Binder variants against phosphoglycolate phosphatase

The target is phosphoglycolate phosphatase from Alphaproteobacteria.

Target sequence: MSRVIAFDLDGTLVETAPDLAATLNLVLAEEGLAPIDEAGVRSMVGRGARVLIARGLAARDHSVSEARLEELFQSYLVHYEARIDALSHPFPGVADSLDRFAEAGWTLAVCTNKPEKLSKLLLGKLGLADRFSVIAGPDTFGVSKPDPQHILRTVEAAGGTASHAVMVGDSHADVAAAKAAGVPVIGVTFGYTDQPVASFGPDRTIDHFDELWDAVATLRA

Starting minibinder: NAEFDAFMRVLADPRERDEGAAHRVYIRLLNDDSLSDQQYEELVSAYARFVTRQEAWRRAEAAQ

The two are predicted to dock like this:
């Protein structure tokens, strides 16, 4: 029976906001709209690409039909894939922490609302993909966070069960999905949430990945 | 969120034509940090359908 630790990607494992901002600004340029600075875009990330695009358009008092929004979303995916890791990097301590859990016999998984192909490409470019037995996007099982099935199916695919799993994330969707799944959840404080992650009620919070081992150990005391 | 619930009813009303008022409420709610992820997805989708319907309405009026 495998112990599984599952991680969100954007804002948890990898600082992706700079590349998401660059990509949003390419899409805004397609609509003839002025770019938004990265600080402004950082407050918009974390709710998925469609919401990010909608927020960017709204910040320029622009609205589009359903058909056009879908076209912009597809353009976003093309642009993002083309330069997926140009400005992205793992948060401090990630690689060492993942290796420590693996050496202790944990199976590692990714449970993200980022499309599976893009998630694998990004993690591959960063040298992290081989550490994970499962990398699940919303397209992997047809569900996304905060639906608890996203976590449950990720854990099952990794060979584990909810009773021996842990979720690590930065957002309300992560905490809500984990609670609904009956899986303990650790919130990181350095992610992209608009509110302190503690306000979502995670079982523990950490400020750095070097704290993760001890945080997980206290869940099983 | 009462404002969210009221606005979803406005967006669903086929007689609603005040695009400027709708856009202002949309911007406010889209940036409201209290909505759930599902509510954001519903809001974005409903507003995009509203915009589509307004474009169709304008085309129909122009054809008269």
């Amino acid at each position: 029976m495998s112990r599984v630790i599952a991680f969100d990607l954007d804002g948890t494992l990898v600082e992706t906001a700079p590349d998401l901002a660059a990509t949003l600004n390419l899409v805004l340029a397609e609509e003839g709209l002025a770019p938004i600075d990265e600080a402004g875009v950082r407050s918009m990330v974390g709710r998925g690409a469609r919401v990010l695009i909608a927020r960017g358009l709204a910040a320029r008092d622009h609205s589009v039909s359903e058909a056009r929004l879908e076209e912009l979303f597809q353009s976003y995916l093309v642009h993002y894939e083309a330069r997926i890791d140009a400005l992205s990097h793992p948060f401090p301590g990630v690689a060492d922490s993942l290796d420590r859990f693996a050496e202790a016999g944990w199976t590692l998984a990714v449970c993200t609302n980022k499309p599976e192909k893009l998630s694998k490409l990004l993690l591959g470019k960063l040298g992290l993909a081989d550490r994970f037995s499962v990398i699940a996007g919303p397209d992997t099982f047809g569900v996304s966070k905060p639906d608890p099935q996203h976590i449950l199916r990720t854990v099952e695919a990794a060979g584990g069960t909810a009773s021996h799993a842990v979720m690590v994330g930065d957002s309300h969707a992560d905490v809500a999905a984990a609670k609904a799944a009956g899986v303990p959840v650790i919130g990181v404080t350095f992610g992209y949430t608009d509110q302190p992650v503690a306000s979502f009620g995670p079982d523990r919070t950490i400020d750095h990945f070097d704290e993760l081992w001890d945080a997980v150990a206290t869940l099983r005391a | 969120n009462a404002e969210f619930d009221a606005f979803m009813r406005v967006l669903a009303d086929p007689r609603e034509r005040d695009e400027g008022a709708a856009h202002r409420v949309y911007i406010r709610l889209l940036n409201d940090d209290s909505l759930s992820d599902q509510q954001y997805e519903e809001l974005v989708s409903a507003y995009a359908r509203f915009v589509t319907r307004q474009e169709a309405w304008r085309r129909a009026e122009a054809a008269q």

All structures and binding outcomes here are computed predictions rather than measurements.

1. Binder Glu41 to Asp: probably a large impairment relative to the starting design, which serves as the parent. Glu41, on helix 3, only grazes the target's Arg47, Arg50 and Val51, yet with Asp the binder cannot be placed reliably. The charge is unchanged, so the shorter acid may lack the reach to approach those arginines.

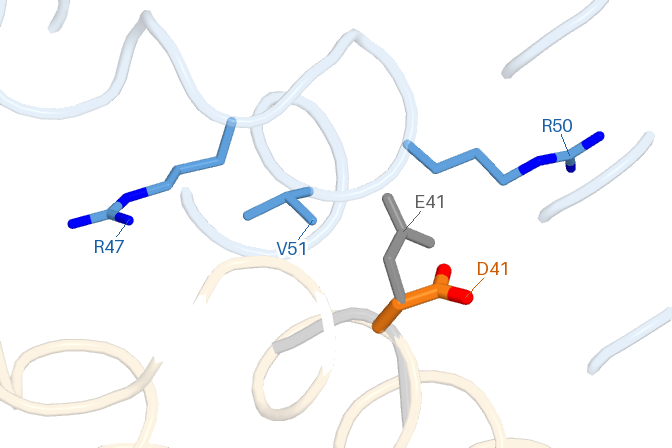
Glu41 to Asp on the parent's pose, with the old side chain gray, the new one orange, and target Arg47, Arg50 and Val51 blue. Only one of the repeated predictions is pictured each time, with dashes for its possible hydrogen bonds; the discussion ignores those that don't recur across predictions.

2. Following Ala48 to Val on binder helix 3, predicted affinity falls far below the parent's. Ala48 rests against target Glu66, and their backbones share a hydrogen bond. The variant has no dependable docking, which suggests that a branched side chain cannot fit where the chains run so close.

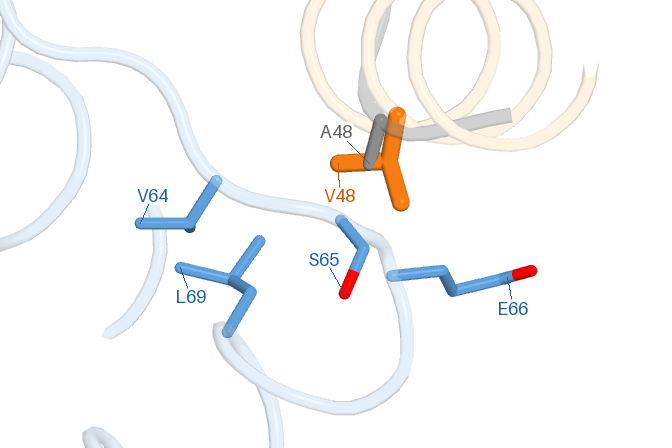
Ala48 to Val on the parent's pose, with target Val64, Ser65, Glu66 and Leu69.

3. The Leu30 to Arg variant is predicted to perform far worse than the parent. Leu30, on binder helix 2, lies against target Ala54 and Arg55 and makes a backbone hydrogen bond to the latter. No convincing complex emerges with Arg, plausibly because it brings a positive charge up against Arg55.

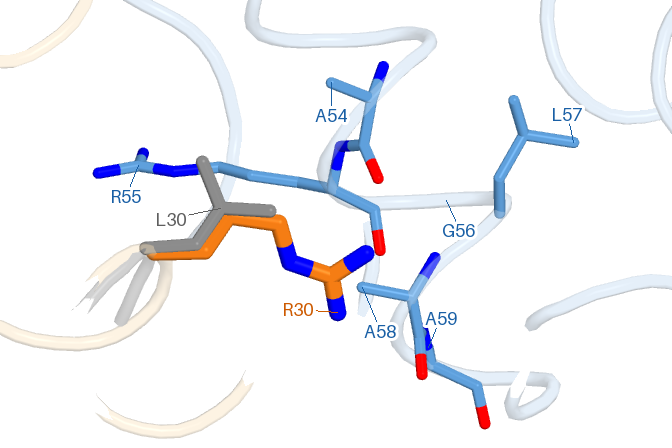
Leu30 to Arg on the parent's pose, with target Ala54 through Ala59.

4. Should binder Tyr40 to Arg be adopted, the target is expected to be held much more weakly. From helix 3, the parent's Tyr40 contacts target Arg47, Val51 and Arg55 and hydrogen-bonds to Arg55. The variant's placement is uncertain, and repulsion from those arginines is a likely cause.

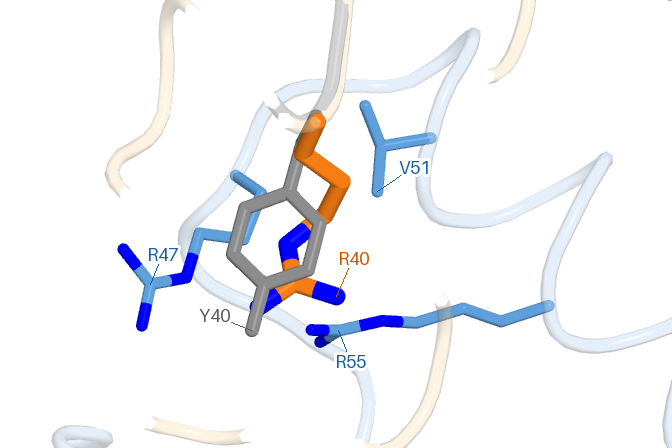
Tyr40 to Arg on the parent's pose, with target Arg47, Val51 and Arg55.

5. Judged against the parent, the modelled hold of the binder's Val51 to Phe variant is far looser. This helix 3 valine nestles against Val64 and Ser65 in a target loop. With Phe there is no trustworthy binding mode, so the ring is probably too bulky for the spot.

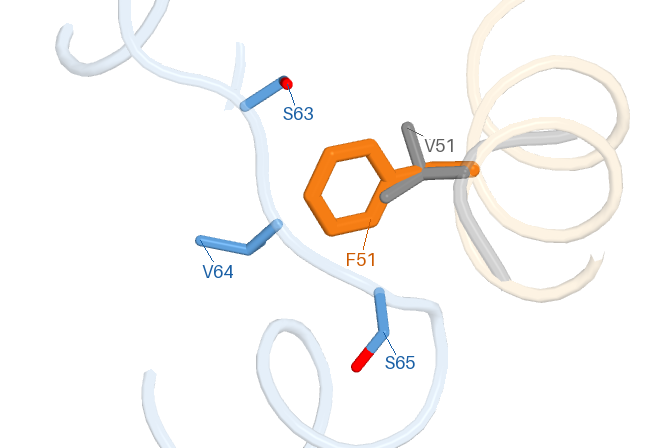
Binder Val51 to Phe on the parent's pose, with target Ser63, Val64 and Ser65.

6. Ile27 to Tyr on binder helix 2: probably a large improvement. Ile27 only brushes target Ala58 and Asp61, whereas Tyr settles onto Ala58 and Ala59. Alanines leave a shallow surface that a broad ring can cover, which may seat the whole binder better. Binder His23 also gains contact with target Ala58, Tyr47 a hydrogen bond to target Ser63, and Arg49 contact with target Glu66. This variant becomes the parent.

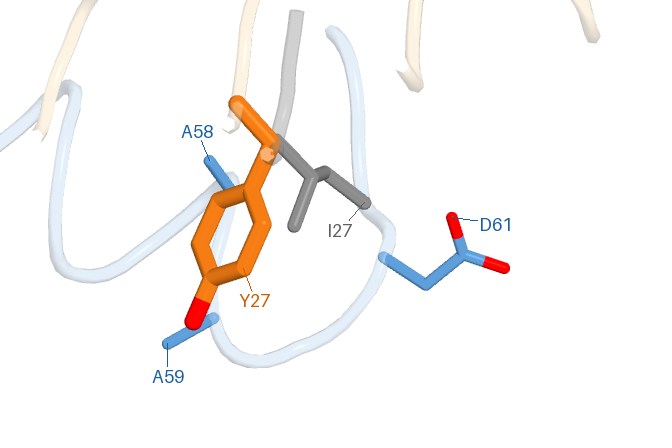
Ile27 to Tyr, with target Ala58, Ala59 and Asp61.

7. Following binder Ala48 to Val, now alongside Tyr27, computed affinity drops steeply. The parent's alanine still has its contact and backbone hydrogen bond with target Glu66, while the variant finds no reliable position. Better packing on helix 2 apparently cannot offset crowding on helix 3.

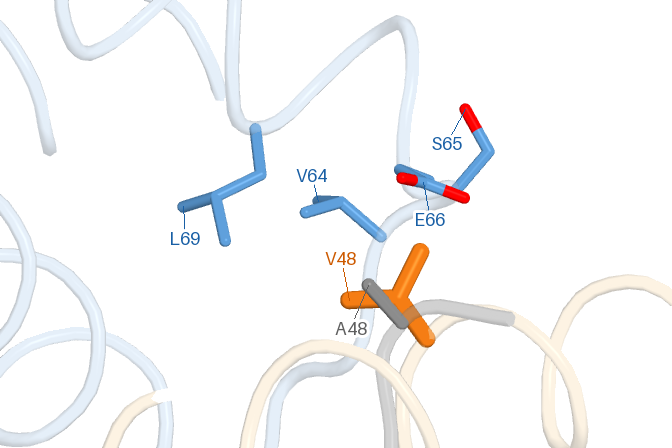
Ala48 to Val, with target Val64, Ser65, Glu66 and Leu69.

8. The binder's Ala48 to Gln variant is predicted to fare much worse than the parent. Gln trades target Glu66 for Val64, touching it and hydrogen-bonding to its backbone, and the binder shifts. Binder His23, Tyr26 and Asn31 gain interactions around target Ala58 and Arg55, but Val44 leaves target Ala54 and Tyr47 loses its hydrogen bond to target Ser63. The longer side chain seems to unseat helix 3.

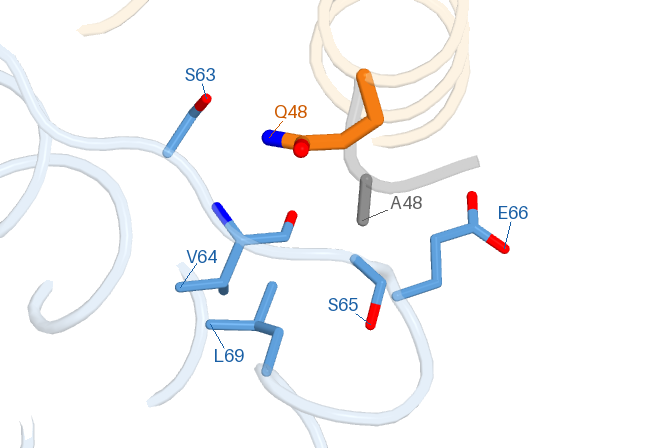
Ala48 to Gln, with target Ser63 through Glu66 and Leu69.

9. Should Asp33 to Asn be adopted in the binder's loop, the expected grip is far weaker than the parent's. Asp33 sits near the like charge of target Asp194, and neutral Asn makes contact with that residue. Removing a repulsion ought to help, so the contacts do not explain this result.

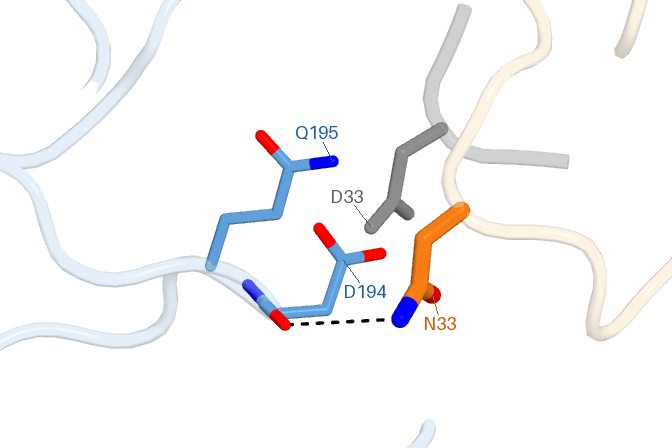
Asp33 to Asn, with target Asp194 and Gln195.

10. Judged against the parent, the binder's Tyr40 to Leu variant has a much firmer predicted hold. In this parent Tyr40 leans only on target Arg47, while Leu engages both Arg47 and target Val51. Binder Leu35 also gains a backbone hydrogen bond to Arg47. A compact aliphatic group likely fits better between the valine and the arginine's hydrocarbon stem. This variant, carrying Tyr27 and Leu40, becomes the parent.

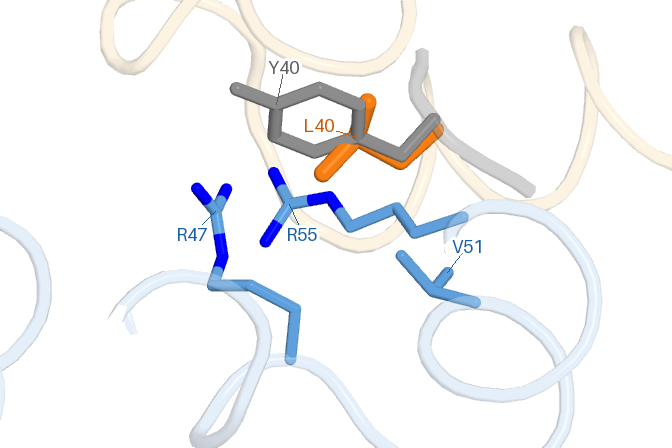
Tyr40 to Leu, with target Arg47, Val51 and Arg55.

11. Binder Leu30 to Arg in this parent: probably a severe impairment. Leu30 still touches target Ala54 and Arg55, with its backbone bonded to Arg55, and Arg again leaves the docking unresolved. The changes elsewhere presumably do nothing to relieve its charge or bulk.

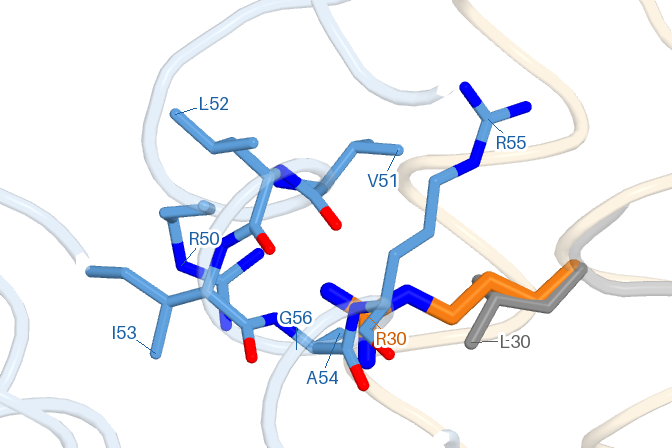
Leu30 to Arg on the parent's pose, with target Arg50 through Gly56.

12. Following binder Tyr27 to Met, predicted affinity stays near the parent's. Met keeps contact with target Ala58 but not Ala59. Binder Arg49 gains a salt bridge to target Glu66, while His23 and Tyr47 lose packing against target Asp61 and Ser63, respectively. Reaching Ala58 may matter more than having a ring. The parent keeps Tyr27.

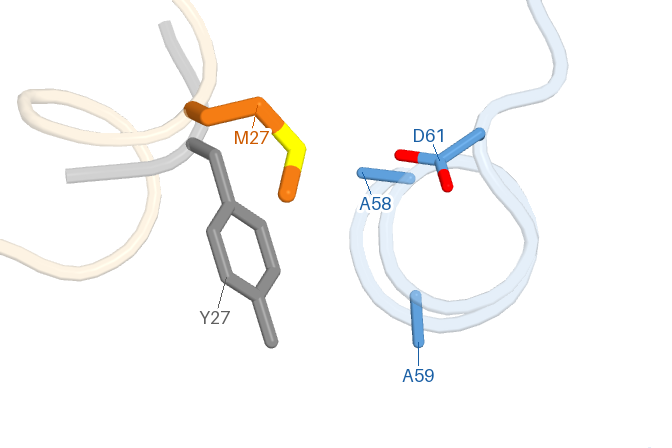
Tyr27 to Met, with target Ala58, Ala59 and Asp61.

13. The Arg49 to His variant, on binder helix 3, is modelled as roughly on par with the parent. Arg49 lies against target Glu66, and His hydrogen-bonds to it instead. One modest interaction appears to replace another, and Arg49 stays.

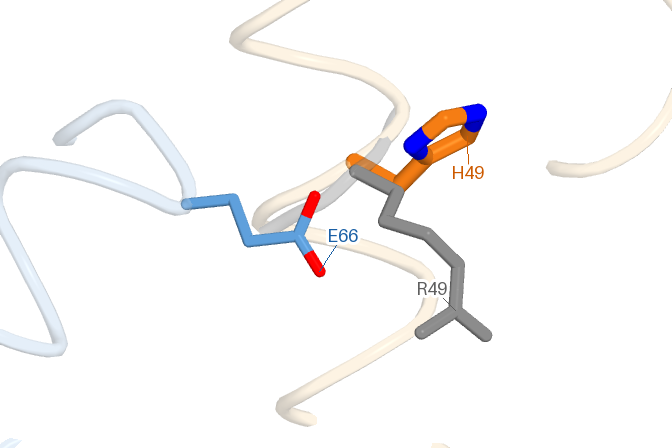
Arg49 to His, with target Glu66.

14. Should binder Ala48 to Lys be adopted, the target is predicted to be held far more weakly. Lys might look like a partner for target Glu66, but no credible complex results. The close approach that lets alanine bond backbone to backbone with Glu66 probably leaves no room for a long side chain.

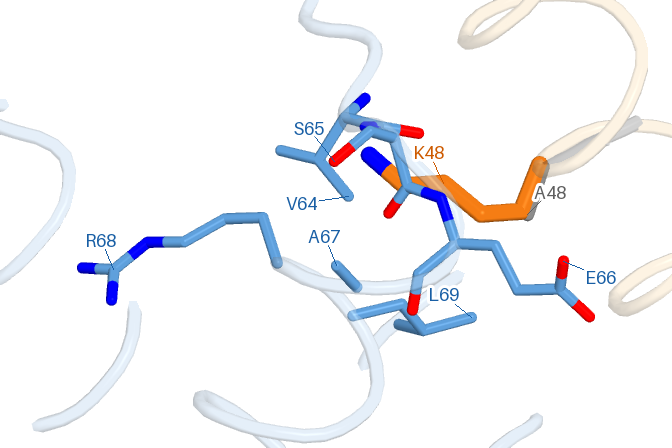
Ala48 to Lys on the parent's pose, with target Val64 through Leu69.

15. Compared with the parent, the Val44 to Phe variant's computed hold is much looser. On binder helix 3, Val44 meets target Val51 and Ala54, while Phe reaches Ala54, Val64, Ser65, Glu66 and Leu69. Binder His23, Tyr26 and Asn31 gain contacts too, but Leu40 leaves target Arg47, and Tyr47 and Ala48 lose their hydrogen bonds to target Ser63 and Glu66. The ring may act as a wedge, gaining contacts at its neighbours' expense.

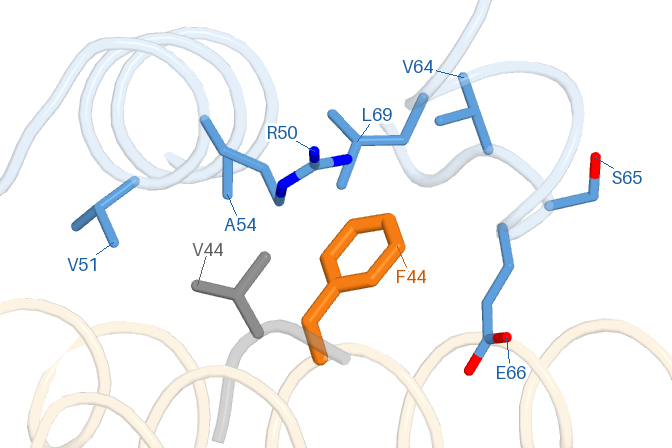
Val44 to Phe, with target Arg50, Val51, Ala54, Val64 through Glu66, and Leu69.

16. Leu35 to Glu in the binder's loop: probably a wash. Both residues hydrogen-bond to target Arg47 through the backbone, which likely explains why such different side chains are tolerated. Binder Glu41 adds contact with target Val51, but the change is not carried forward.

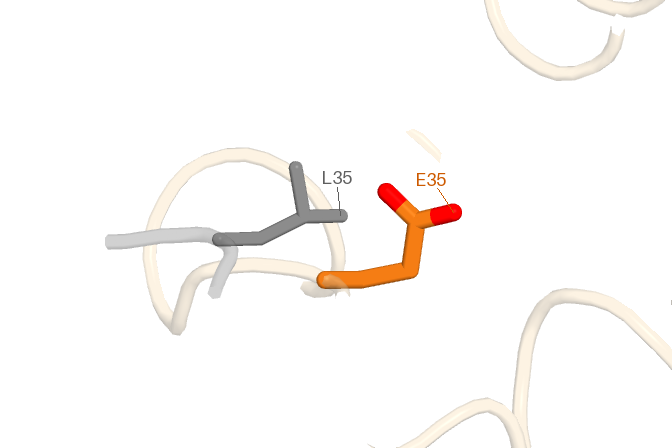
Leu35 to Glu, with no target residue near enough to draw.

17. Following binder Val44 to Tyr, expected affinity decreases sharply from the parent's. Tyr keeps target Ala54 and exchanges target Val51 for Arg50 and Leu69. Binder Tyr47 and Ala48 again lose their hydrogen bonds, and binder Val51 comes off target Val64. As with Phe, the ring seems to pry helix 3 away.

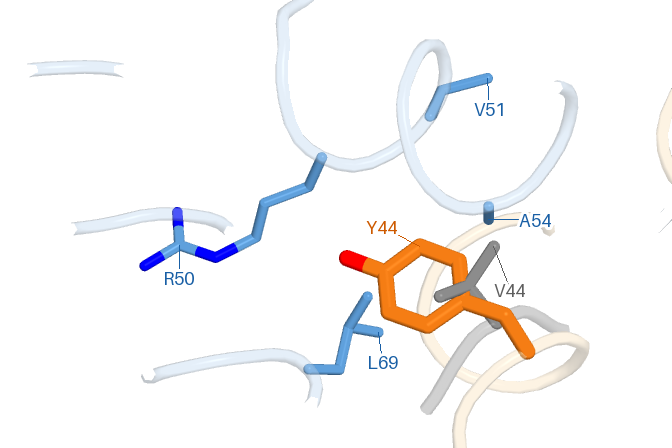
Val44 to Tyr, with target Arg50, Val51, Ala54 and Leu69.

18. The binder's Leu30 to Val variant is predicted to perform about as well as the parent. Val gives up target Ala54 but retains the packing and backbone hydrogen bond with Arg55. Binder Asp33 gains salt bridges to target Arg47 and Arg55, which may compensate. The parent keeps Leu30.

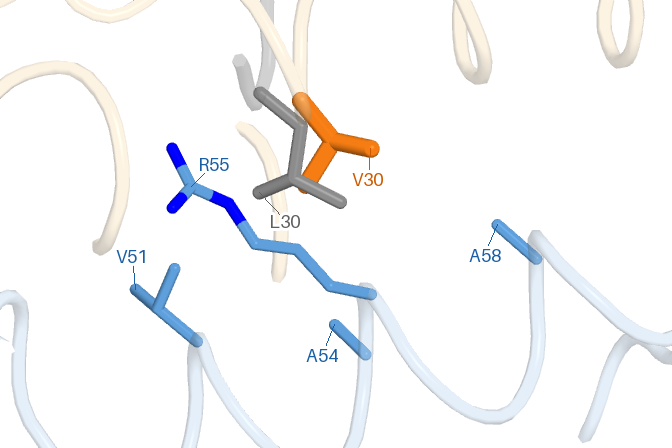
Leu30 to Val, with target Val51, Ala54, Arg55 and Ala58.

The best design overall combines Ile27 to Tyr with Tyr40 to Leu. Its interface is modelled with confidence, and it is predicted to bind far better than the start.

Final sequence: NAEFDAFMRVLADPRERDEGAAHRVYYRLLNDDSLSDQQLEELVSAYARFVTRQEAWRRAEAAQ

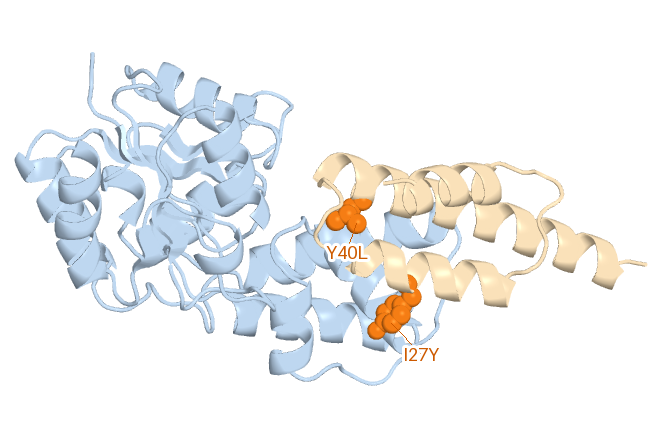
The final complex, with the target pale blue, the binder pale orange, and the changed side chains Tyr27 and Leu40 as orange spheres.

The predictions favor a binder that covers the target's helix from Val51 to Ala59 with well-sized, largely nonpolar side chains. On the binder, that means Tyr or Met at 27, Leu or Val at 30, Leu at 40 and Val at 44. Against the target's Ser63 to Glu66 stretch, they favor a close fit, with binder Ala48 allowing the backbone hydrogen bond, Val51 packing alongside, and Tyr47 and Thr52 adding hydrogen bonds.

Acids suit the target's arginines: in the final model, binder Asp37 pairs with target Arg47 and binder Glu41 with target Arg50. The predictions prefer Glu to Asp at binder position 41 and, for unclear reasons, Asp to Asn at 33, while 35 and 49 each tolerate the one change tried. They argue against Arg at binder positions 30 and 40, aromatic rings at 44 and 51, and side chains larger than Ala at 48.